Client: How does the starting design, a 74-residue minibinder, sit on its target, a PIN domain-containing protein?

Target: MKVELRLPAEAPANEPARPVVVDTNVALDLLIFSDPRTAPLRTLLAQGRLAWIATQVMRDELERVLAYPHIVERMNYYRVSAEQVLAAFDAQARLVEIAPKVAYVCKDADDQKFIDLAAAHRAILLSKDKAVICMRKRLVNLGADVATEVVWAPANEAAASVLA

Starting binder: MTPEEKFKKLWKEFKKEIEKAPNPWAMNQKFQEFEGKFQMMVALHPKSAKKIKKQFKKQKKEFDKILEKFLKNQ

Backbone model:
Amino acid sequence: MKVELRLPAEAPANEPARPVVVDTNVALDLLIFSDPRTAPLRTLLAQGRLAWIATQVMRDELERVLAYPHIVERMNYYRVSAEQVLAAFDAQARLVEIAPKVAYVCKDADDQKFIDLAAAHRAILLSKDKAVICMRKRLVNLGADVATEVVWAPANEAAASVLA
Amino acid sequence: MTPEEKFKKLWKEFKKEIEKAPNPWAMNQKFQEFEGKFQMMVALHPKSAKKIKKQFKKQKKEFDKILEKFLKNQ
């Protein structure tokens, strides 16, 4: 299921950085797989319009996943080490405290920590997991916006939004 | 400078950056940054979007060849 969060290419004046939480699969798409769907996320992070937050538990999970055989094969192909990938994570993400568990339970228990953090920070949550996406409406009530990807709003759509 | 000319300049800057890339992973990371600029330029400049997309198609093919050549020589 594809859920796009549209953001304008021109930043509104005095826009504070919005926190973004990415699940491990989106992190891999950004850091290793060069997935074109992560290109707007990369630009938004570089511009400081989004602030990538994570917990130590999430970093530990990424480190473990970097040891999986199919991930090791991709890293070997591109001649990058787990240390280099983790350094890229550390340069881009800010570690924050583990968030309290929200009342809404994800069917995929491994994803609960991402939901909890996004709710605590009223963040964007990027995930391709159907179990996370199906919680989207409930998380809106907590101030979190769940999406599979961020995309640029077209200029004509952005102008129409301003006039509305 | 037109958006098309600006986008051609961004491509030339990108090519200089990847000459310094130590590995294919760094090349891909740099290309992903360039692709972000491409998508942003299309969003900002609807009148130029068709020309920018046409340029990007050629640039993507060129990058794929550069990356493949690098992988074979490494």
């Amino acid at each position: 299921m594809k859920v796009e969060l549209r953001l304008p290419a021109e930043a509104p004046a005095n826009e504070p950085a919005r926190p973004v939480v990415v699940d491990t699969n989106v992190a891999l798409d950004l850091l290793i797989f060069s997935d074109p769907r992560t290109a707007p996320l990369r630009t938004l992070l570089a511009q400081g319009r989004l602030a990538w937050i994570a917990t130590q538990v999430m970093r530990d999970e990424l480190e473990r996943v970097l040891a999986y055989p199919h991930i090791v094969e991709r890293m070997n192909y591109y001649r990058v080490s787990a240390e280099q990938v983790l350094a890229a994570f550390d340069a881009q993400a800010r570690l924050v405290e583990i968030a309290p568990k929200v009342a809404y339970v994800c069917k995929d228990a491994d994803d609960q920590k991402f939901i909890d953090l996004a709710a605590a920070h009223r963040a964007i949550l990027l995930s391709k997991d159907k179990a996370v996406i199906c919680m989207r409406k409930r998380l809106v009530n907590l101030g979190a916006d769940v999406a599979t990807e961020v995309v640029w709003a077209p200029a004509n759509e952005a102008a129409a939004s301003v006039l509305a | 400078m037109t958006p098309e000319e600006k986008f051609k300049k961004l491509w030339k800057e990108f090519k200089k950056e990847i000459e310094k890339a130590p590995n294919p992973w760094a090349m891909n990371q740099k290309f992903q940054e360039f692709e972000g600029k491409f998508q942003m330029m299309v969003a900002l400049h609807p009148k130029s979007a068709k020309k920018i997309k046409k340029q990007f198609k050629k640039q993507k093919k060129e990058f794929d060849k550069i990356l493949e050549k690098f992988l074979k020589n490494q």

Consultant: The structures and binding effects here are all computed, not measured. The binder lays its second helix across the target. At one end, its Trp25 rests against target Tyr78, Val80 and Ala88. In the middle, its Gln29 and Gln32 hydrogen-bond to target Arg42 and nearby backbone. At the far end, its Met40 and Leu44 meet target Trp152 and Ala9, respectively. This design is the current lead until another beats it.

Client: In the first round, does Gln39→Ala in the binder compromise recognition of the target?

Consultant: Yes, predicted recognition is severely compromised. Binder Gln39 lies against target Pro40, and with alanine no reliable binding position emerges. The shorter side chain may lose that contact, though this hardly explains so large a drop.

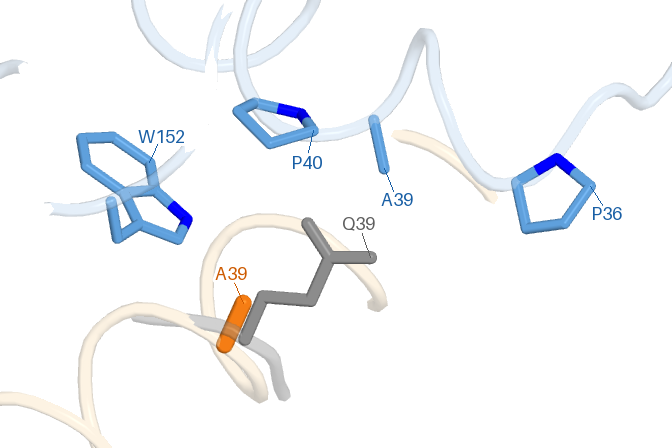
Gln39→Ala near target Pro36, Ala39, Pro40 and Trp152, with the old side chain gray, the new one orange and target residues blue. The close-ups each come from a single predicted structure, whose polar contacts are dashed; some don't hold up in repeat predictions, and the text doesn't count them.

Client: Is complex formation favoured or disfavoured by Gln29→Glu?

Consultant: Strongly disfavoured, the prediction says, with no dependable fit. Binder Gln29 hydrogen-bonds to target Arg42 and the backbone of Leu30 and Leu31. Glutamate could suit the arginine, but it cannot donate hydrogen bonds to backbone carbonyls, which may be the problem.

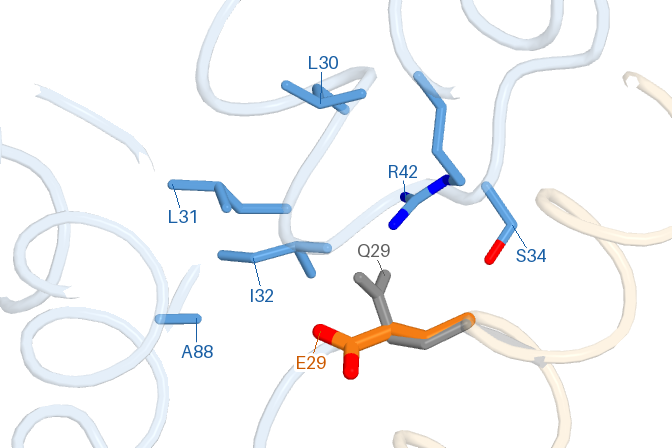
Gln29→Glu near target Leu30, Leu31, Ser34 and Arg42.

Client: Could Gln32→Trp cost the binder some of its grip?

Consultant: No, the modelled grip stays about as before, and the current lead stands. Binder Gln32 touches target Ser34, Ala39 and Arg42, and hydrogen-bonds to Thr38, Arg42 and the Asp35 backbone. Tryptophan instead lies against target Ile32, Phe33, Ser34 and Arg42, hydrogen-bonding to Ser34. Its broad ring plausibly makes up for the lost bonds.

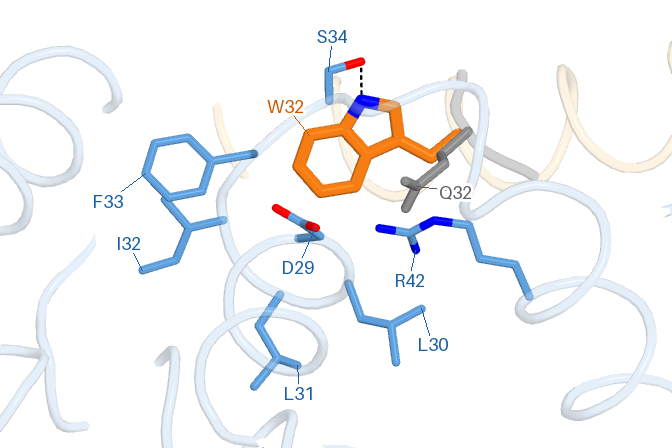
Gln32→Trp near target Ile32, Phe33, Ser34 and Arg42.

Client: Does the Gln39→Asp variant retain, exceed or fall short of the current lead's binding?

Consultant: It falls far short in the prediction, and its placement is uncertain. Like alanine, aspartate is shorter than glutamine, so both may fail to reach target Pro40.

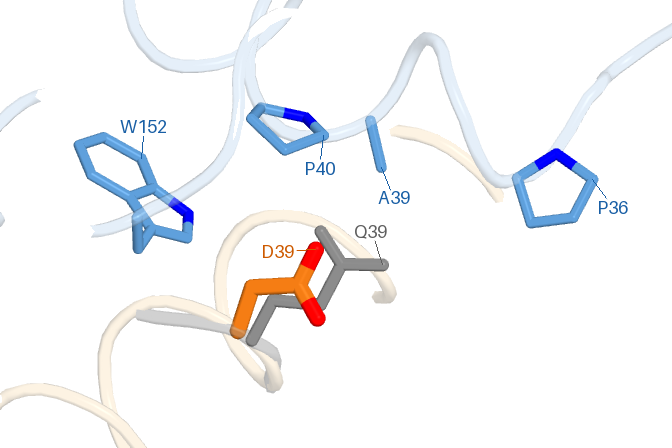
Gln39→Asp near target Pro36, Ala39 and Pro40.

Client: Does Gln29→Arg + Gln32→Asp + Glu35→Phe compromise recognition?

Consultant: Yes, badly, with no credible complex predicted. Both glutamines that bond to target Arg42 go, and binder Glu35, which touches target Pro36 and Ala39, becomes a bulky ring. The new arginine might repel target Arg42, but no single change can be blamed.

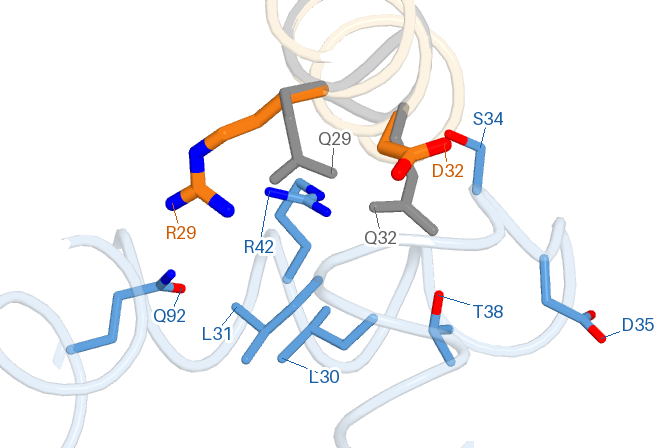
Gln32→Asp and Gln29→Arg near target Leu30, Asp35, Thr38 and Arg42.

Client: Is complex formation favoured or disfavoured by Gln32→Phe + Gln39→Leu + Met40→Ile?

Consultant: Heavily disfavoured, and the modelled binder finds no clear seat. Phenylalanine cannot make the side-chain hydrogen bonds of binder Gln32, while the other changes alter the residues touching target Pro40 and Trp152. Since tryptophan is tolerated at binder position 32, bulk there is an unlikely explanation by itself.

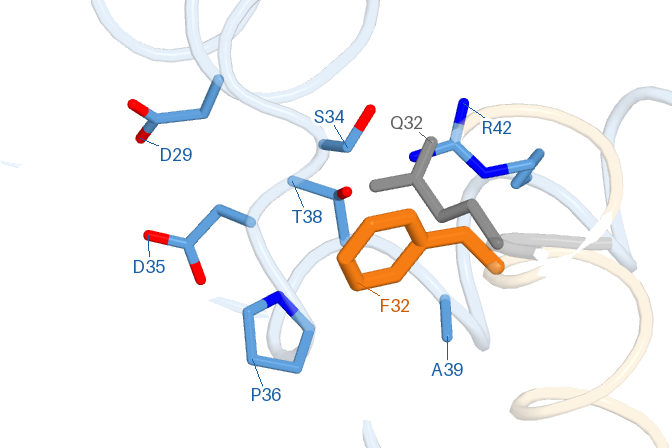
Gln32→Phe near target Ser34, Asp35, Thr38 and Arg42.

Client: Could Asn23→Tyr + Asn28→His + Gln29→Lys cost some grip?

Consultant: Yes, the predicted grip loosens sharply, leaving the arrangement unresolved. Binder Asn23 bonds to the backbone of target Arg79, and binder Asn28 touches target Ser34. Rings may crowd those spots, or lysine may sit poorly beside target Arg42.

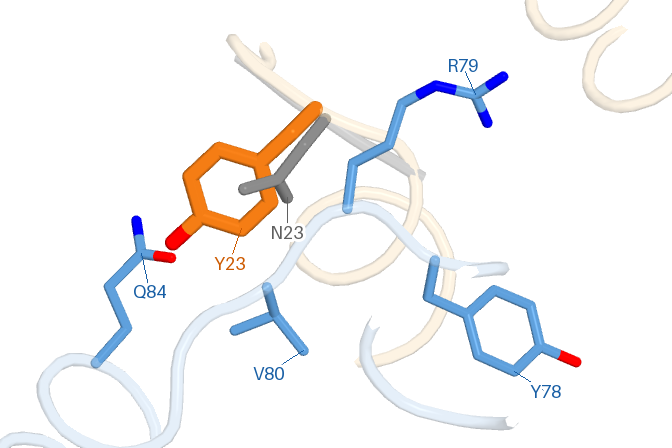
Asn23→Tyr near target Tyr78, Arg79 and Val80.

Client: Does Gln32→Asn + Glu35→Lys + Ala43→Val retain, exceed or fall short of the current lead's binding?

Consultant: It is predicted to fall far short, without a trustworthy fit. Asparagine shortens the amide that reaches target Thr38 and Arg42, lysine reverses a charge beside target Pro36, and valine adds bulk against target Trp152. Any of these could contribute.

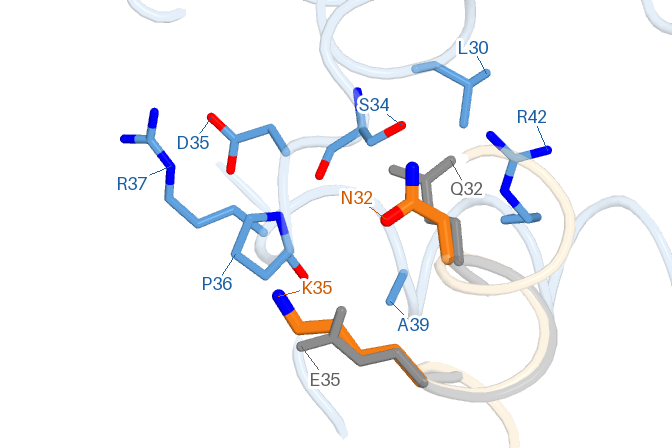
Gln32→Asn and Glu35→Lys near target Asp35, Pro36, Ala39 and Arg42.

Client: Does Asn23→Val compromise recognition?

Consultant: Yes, computed recognition drops steeply, and no convincing complex forms. Valine's side chain cannot replace asparagine's hydrogen bond to the target Arg79 backbone. Asparagine also often caps the start of a helix, so the binder's own shape may suffer.

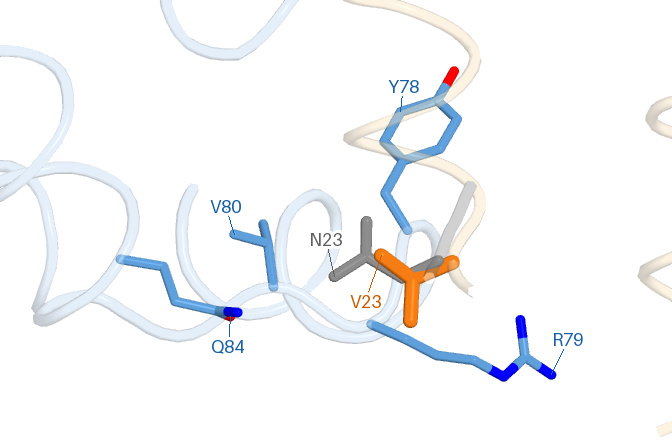
Asn23→Val near target Tyr78, Arg79 and Val80.

Client: Is complex formation favoured or disfavoured by Gln29→Leu + Glu33→Met + Gly36→Phe?

Consultant: Strongly disfavoured, with the predicted position left in doubt. Leucine lacks the hydrogen-bonding amide of binder Gln29, and methionine removes a negative charge beside target Arg42. Binder Gly36 only grazes target Ala39, Thr43 and Trp152, but a ring there might wedge the proteins apart. These effects cannot be separated.

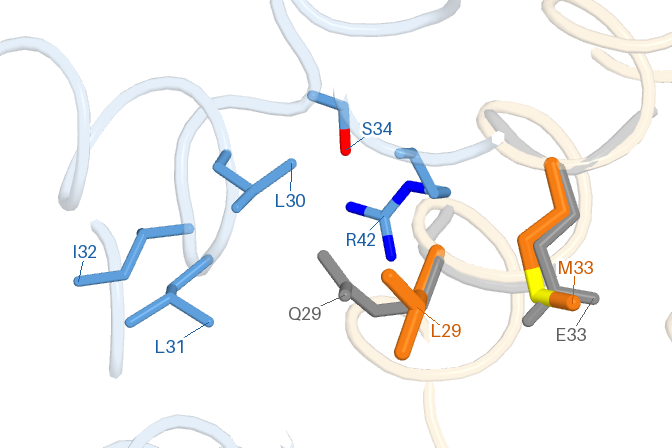
Gln29→Leu and Glu33→Met near target Leu30, Leu31 and Arg42.

Client: Could Gln32→Lys cost some grip?

Consultant: Yes, the expected grip loosens greatly, and no reliable fit remains. Lysine puts a positive charge where glutamine bonds to target Arg42. Repulsion is a reasonable inference, given that uncharged tryptophan is tolerated.

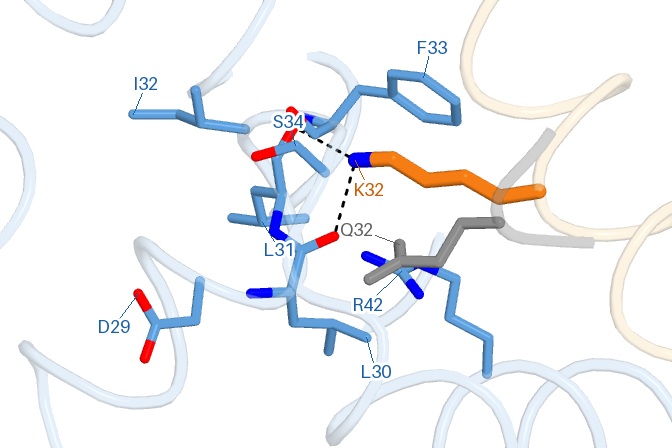
Gln32→Lys near target Ile32, Phe33, Ser34 and Arg42.

Client: Does Gln32→Thr + Glu33→Leu + Leu44→Gln retain, exceed or fall short of the current lead's binding?

Consultant: It far exceeds it in the prediction and becomes the current lead. Binder Thr32 gives up glutamine's hydrogen bonds but makes one to the target Ser34 backbone, still touching Ala39 and Arg42. Binder Leu33 keeps glutamate's contact with target Arg42 and adds Thr43, both by touch and through its own backbone. Binder Gln44 meets target Ala9, as leucine does.

Elsewhere, the backbone of binder Gly36 gains a hydrogen bond to target Trp152, while binder Ala43 and Leu71 lose touch with target Trp152 and Tyr77, respectively. The helix may be seating more closely, but the credit belongs to the changes together.

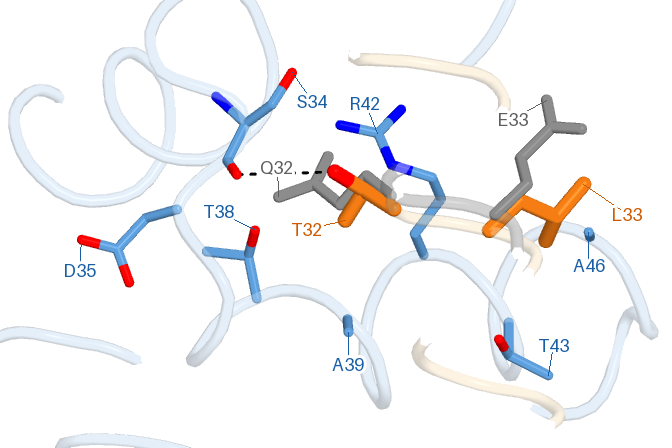
Gln32→Thr and Glu33→Leu near target Ser34, Ala39, Arg42 and Thr43.

Client: Does Glu35→Ala + Met40→Ile + Pro46→Lys compromise recognition?

Consultant: Yes, predicted recognition is far poorer, with no settled placement. Alanine trims the side chain touching target Pro36 and Ala39, and branched isoleucine may not reach target Ala9 and Trp152 as methionine does. Binder Pro46 only brushes target Ala155, though replacing it could affect the fold. The cause stays open.

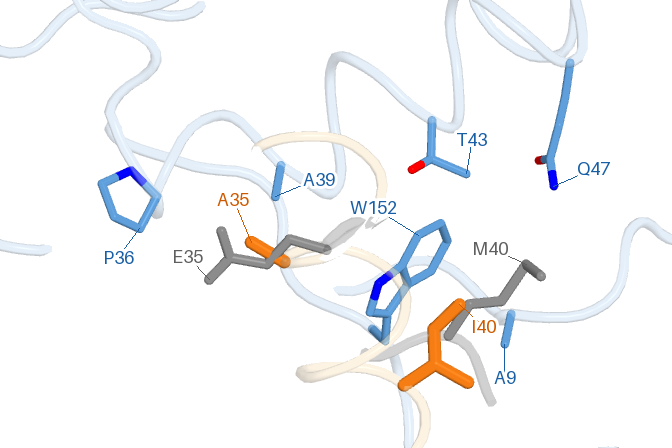
Met40→Ile and Glu35→Ala near target Ala9, Pro36, Ala39 and Trp152.

Client: Is complex formation favoured or disfavoured by Lys37→Met?

Consultant: Favoured, according to the prediction, so this variant is now the current lead. Lysine hardly meets target Thr43, whereas the backbone of binder Met37 hydrogen-bonds to it. Binder Gln44 also gains a bond to the target Ala9 backbone. Neither bond uses methionine's side chain, so the benefit may be indirect.

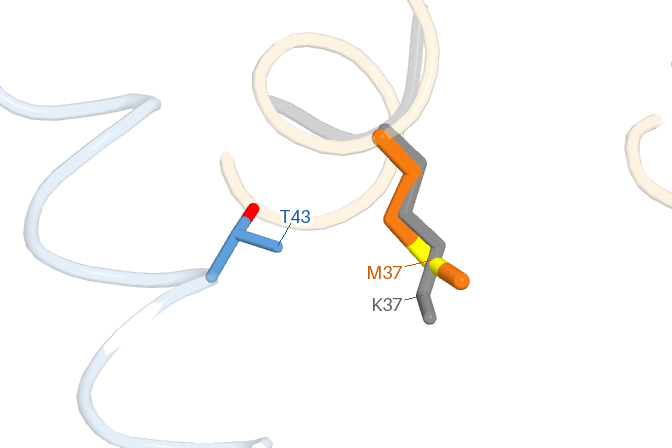
Lys37→Met near target Thr43.

Client: Could Met40→Gln cost some grip?

Consultant: No, the modelled grip tightens, and the change joins the current lead. Glutamine keeps methionine's contacts with target Ala9 and Trp152 and adds hydrogen bonds to target Gln47 and the Ala9 backbone. Similar length with a polar tip seems to suit this partly polar patch.

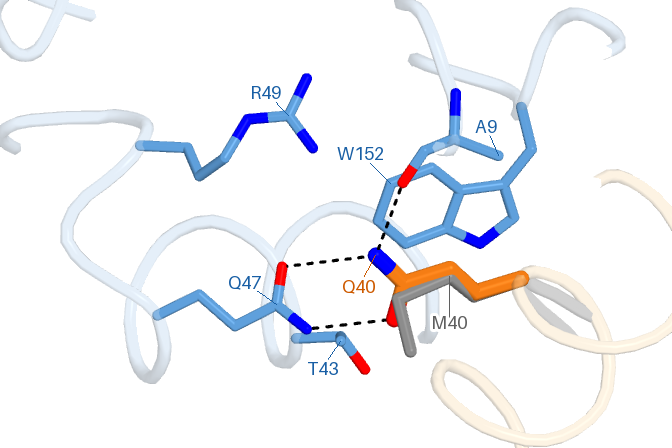
Met40→Gln near target Ala9, Gln47 and Trp152.

Client: Does Pro24→Phe + Thr32→Glu + Gln74→Trp retain, exceed or fall short of the current lead's binding?

Consultant: Its predicted binding falls far short, with no dependable arrangement. Binder Pro24 touches target Tyr78 and Arg79, and binder Gln74 also meets that arginine, so large rings may crowd this end. Glutamate also brings length and charge where threonine rests on target Ala39 and Arg42. Which matters most is unknown.

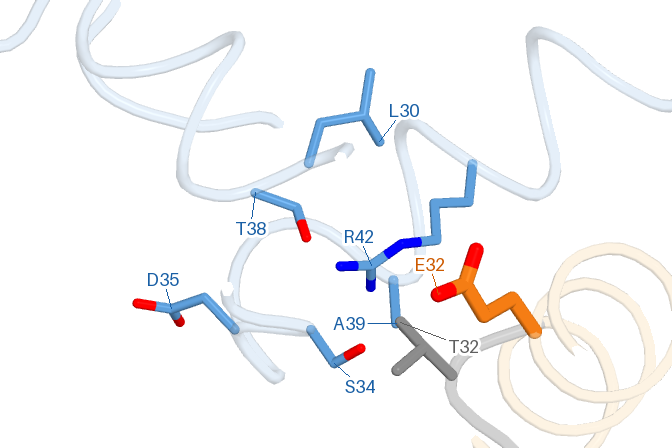
Thr32→Glu near target Asp35, Ala39 and Arg42.

Client: Does Leu71→Tyr compromise recognition?

Consultant: Yes, severely, and the predicted complex is no longer well defined. Binder Leu71 has no lasting target contact in the current lead, so contacts do not explain this. Tyrosine might disturb the packing of the binder's third helix.

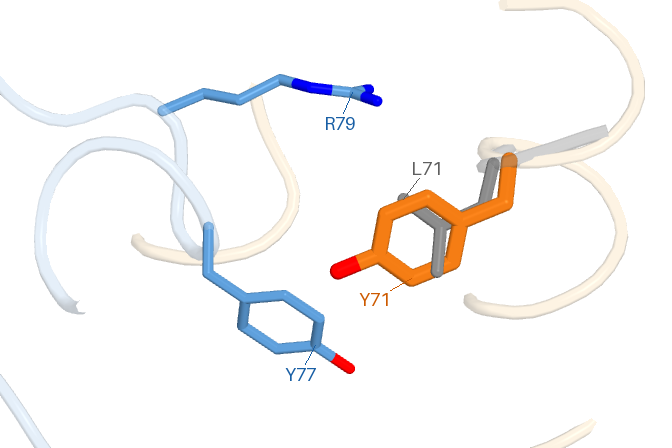
Leu71→Tyr near target Tyr77 and Arg79.

Client: Is complex formation favoured or disfavoured by Gln40→Tyr?

Consultant: Disfavoured in the prediction, so glutamine stays. Tyrosine still touches target Ala9 and Trp152 but loses the hydrogen bonds to Gln47 and the Ala9 backbone. The bonds from binder Gly36 to target Trp152 and from binder Gln44 to target Ala9 also vanish, suggesting that the ring nudges the helix away.

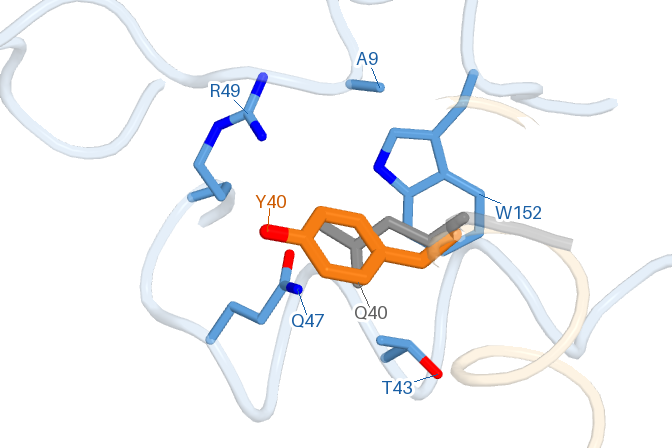
Gln40→Tyr near target Ala9, Gln47 and Trp152.

Client: Which design comes out best overall?

Consultant: The one carrying Gln32→Thr + Glu33→Leu + Lys37→Met + Met40→Gln + Leu44→Gln. Its interface is confidently modelled, and its predicted binding is far better than the starting design's.

Final binder: MTPEEKFKKLWKEFKKEIEKAPNPWAMNQKFTLFEGMFQQMVAQHPKSAKKIKKQFKKQKKEFDKILEKFLKNQ

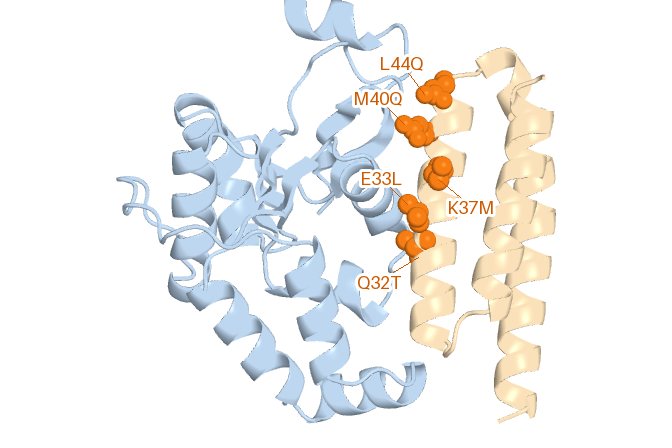
The whole final complex, with the target pale blue, the binder pale orange and side chains that differ from the start as orange spheres.

Client: What does this target want from a binder?

Consultant: The predictions favour a helix held along its length by close packing and neutral hydrogen-bonding groups. At one end, they favour binder Asn23 bonding to the target Arg79 backbone, and Gln29 bonding to target Ser34, Arg42 and the Leu30 backbone. Binder Trp25 keeps its contacts with target Tyr78, Val80 and Ala88, though no round tests it.

In the middle, they favour uncharged binder residues facing target Arg42 and Thr43: Thr32 and Leu33, supported only as a set with Gln44, and Met37. The backbone of binder Gly36 bonds to target Trp152, which may call for a small residue there. At the far end, they favour a slender amide at binder position 40, reaching target Ala9, Gln47 and Trp152, with Gln44 bonding to target Ala9 and Glu10.

In the binder, they argue against valine at 23, glutamate at 29, lysine at 32, alanine or aspartate at 39, and tyrosine at 40 or 71. Binder Gln39 and Leu71 show no steady target contact in the final design, yet replacing either is predicted to be costly in an earlier one, so few contacts do not mean a position is free to change.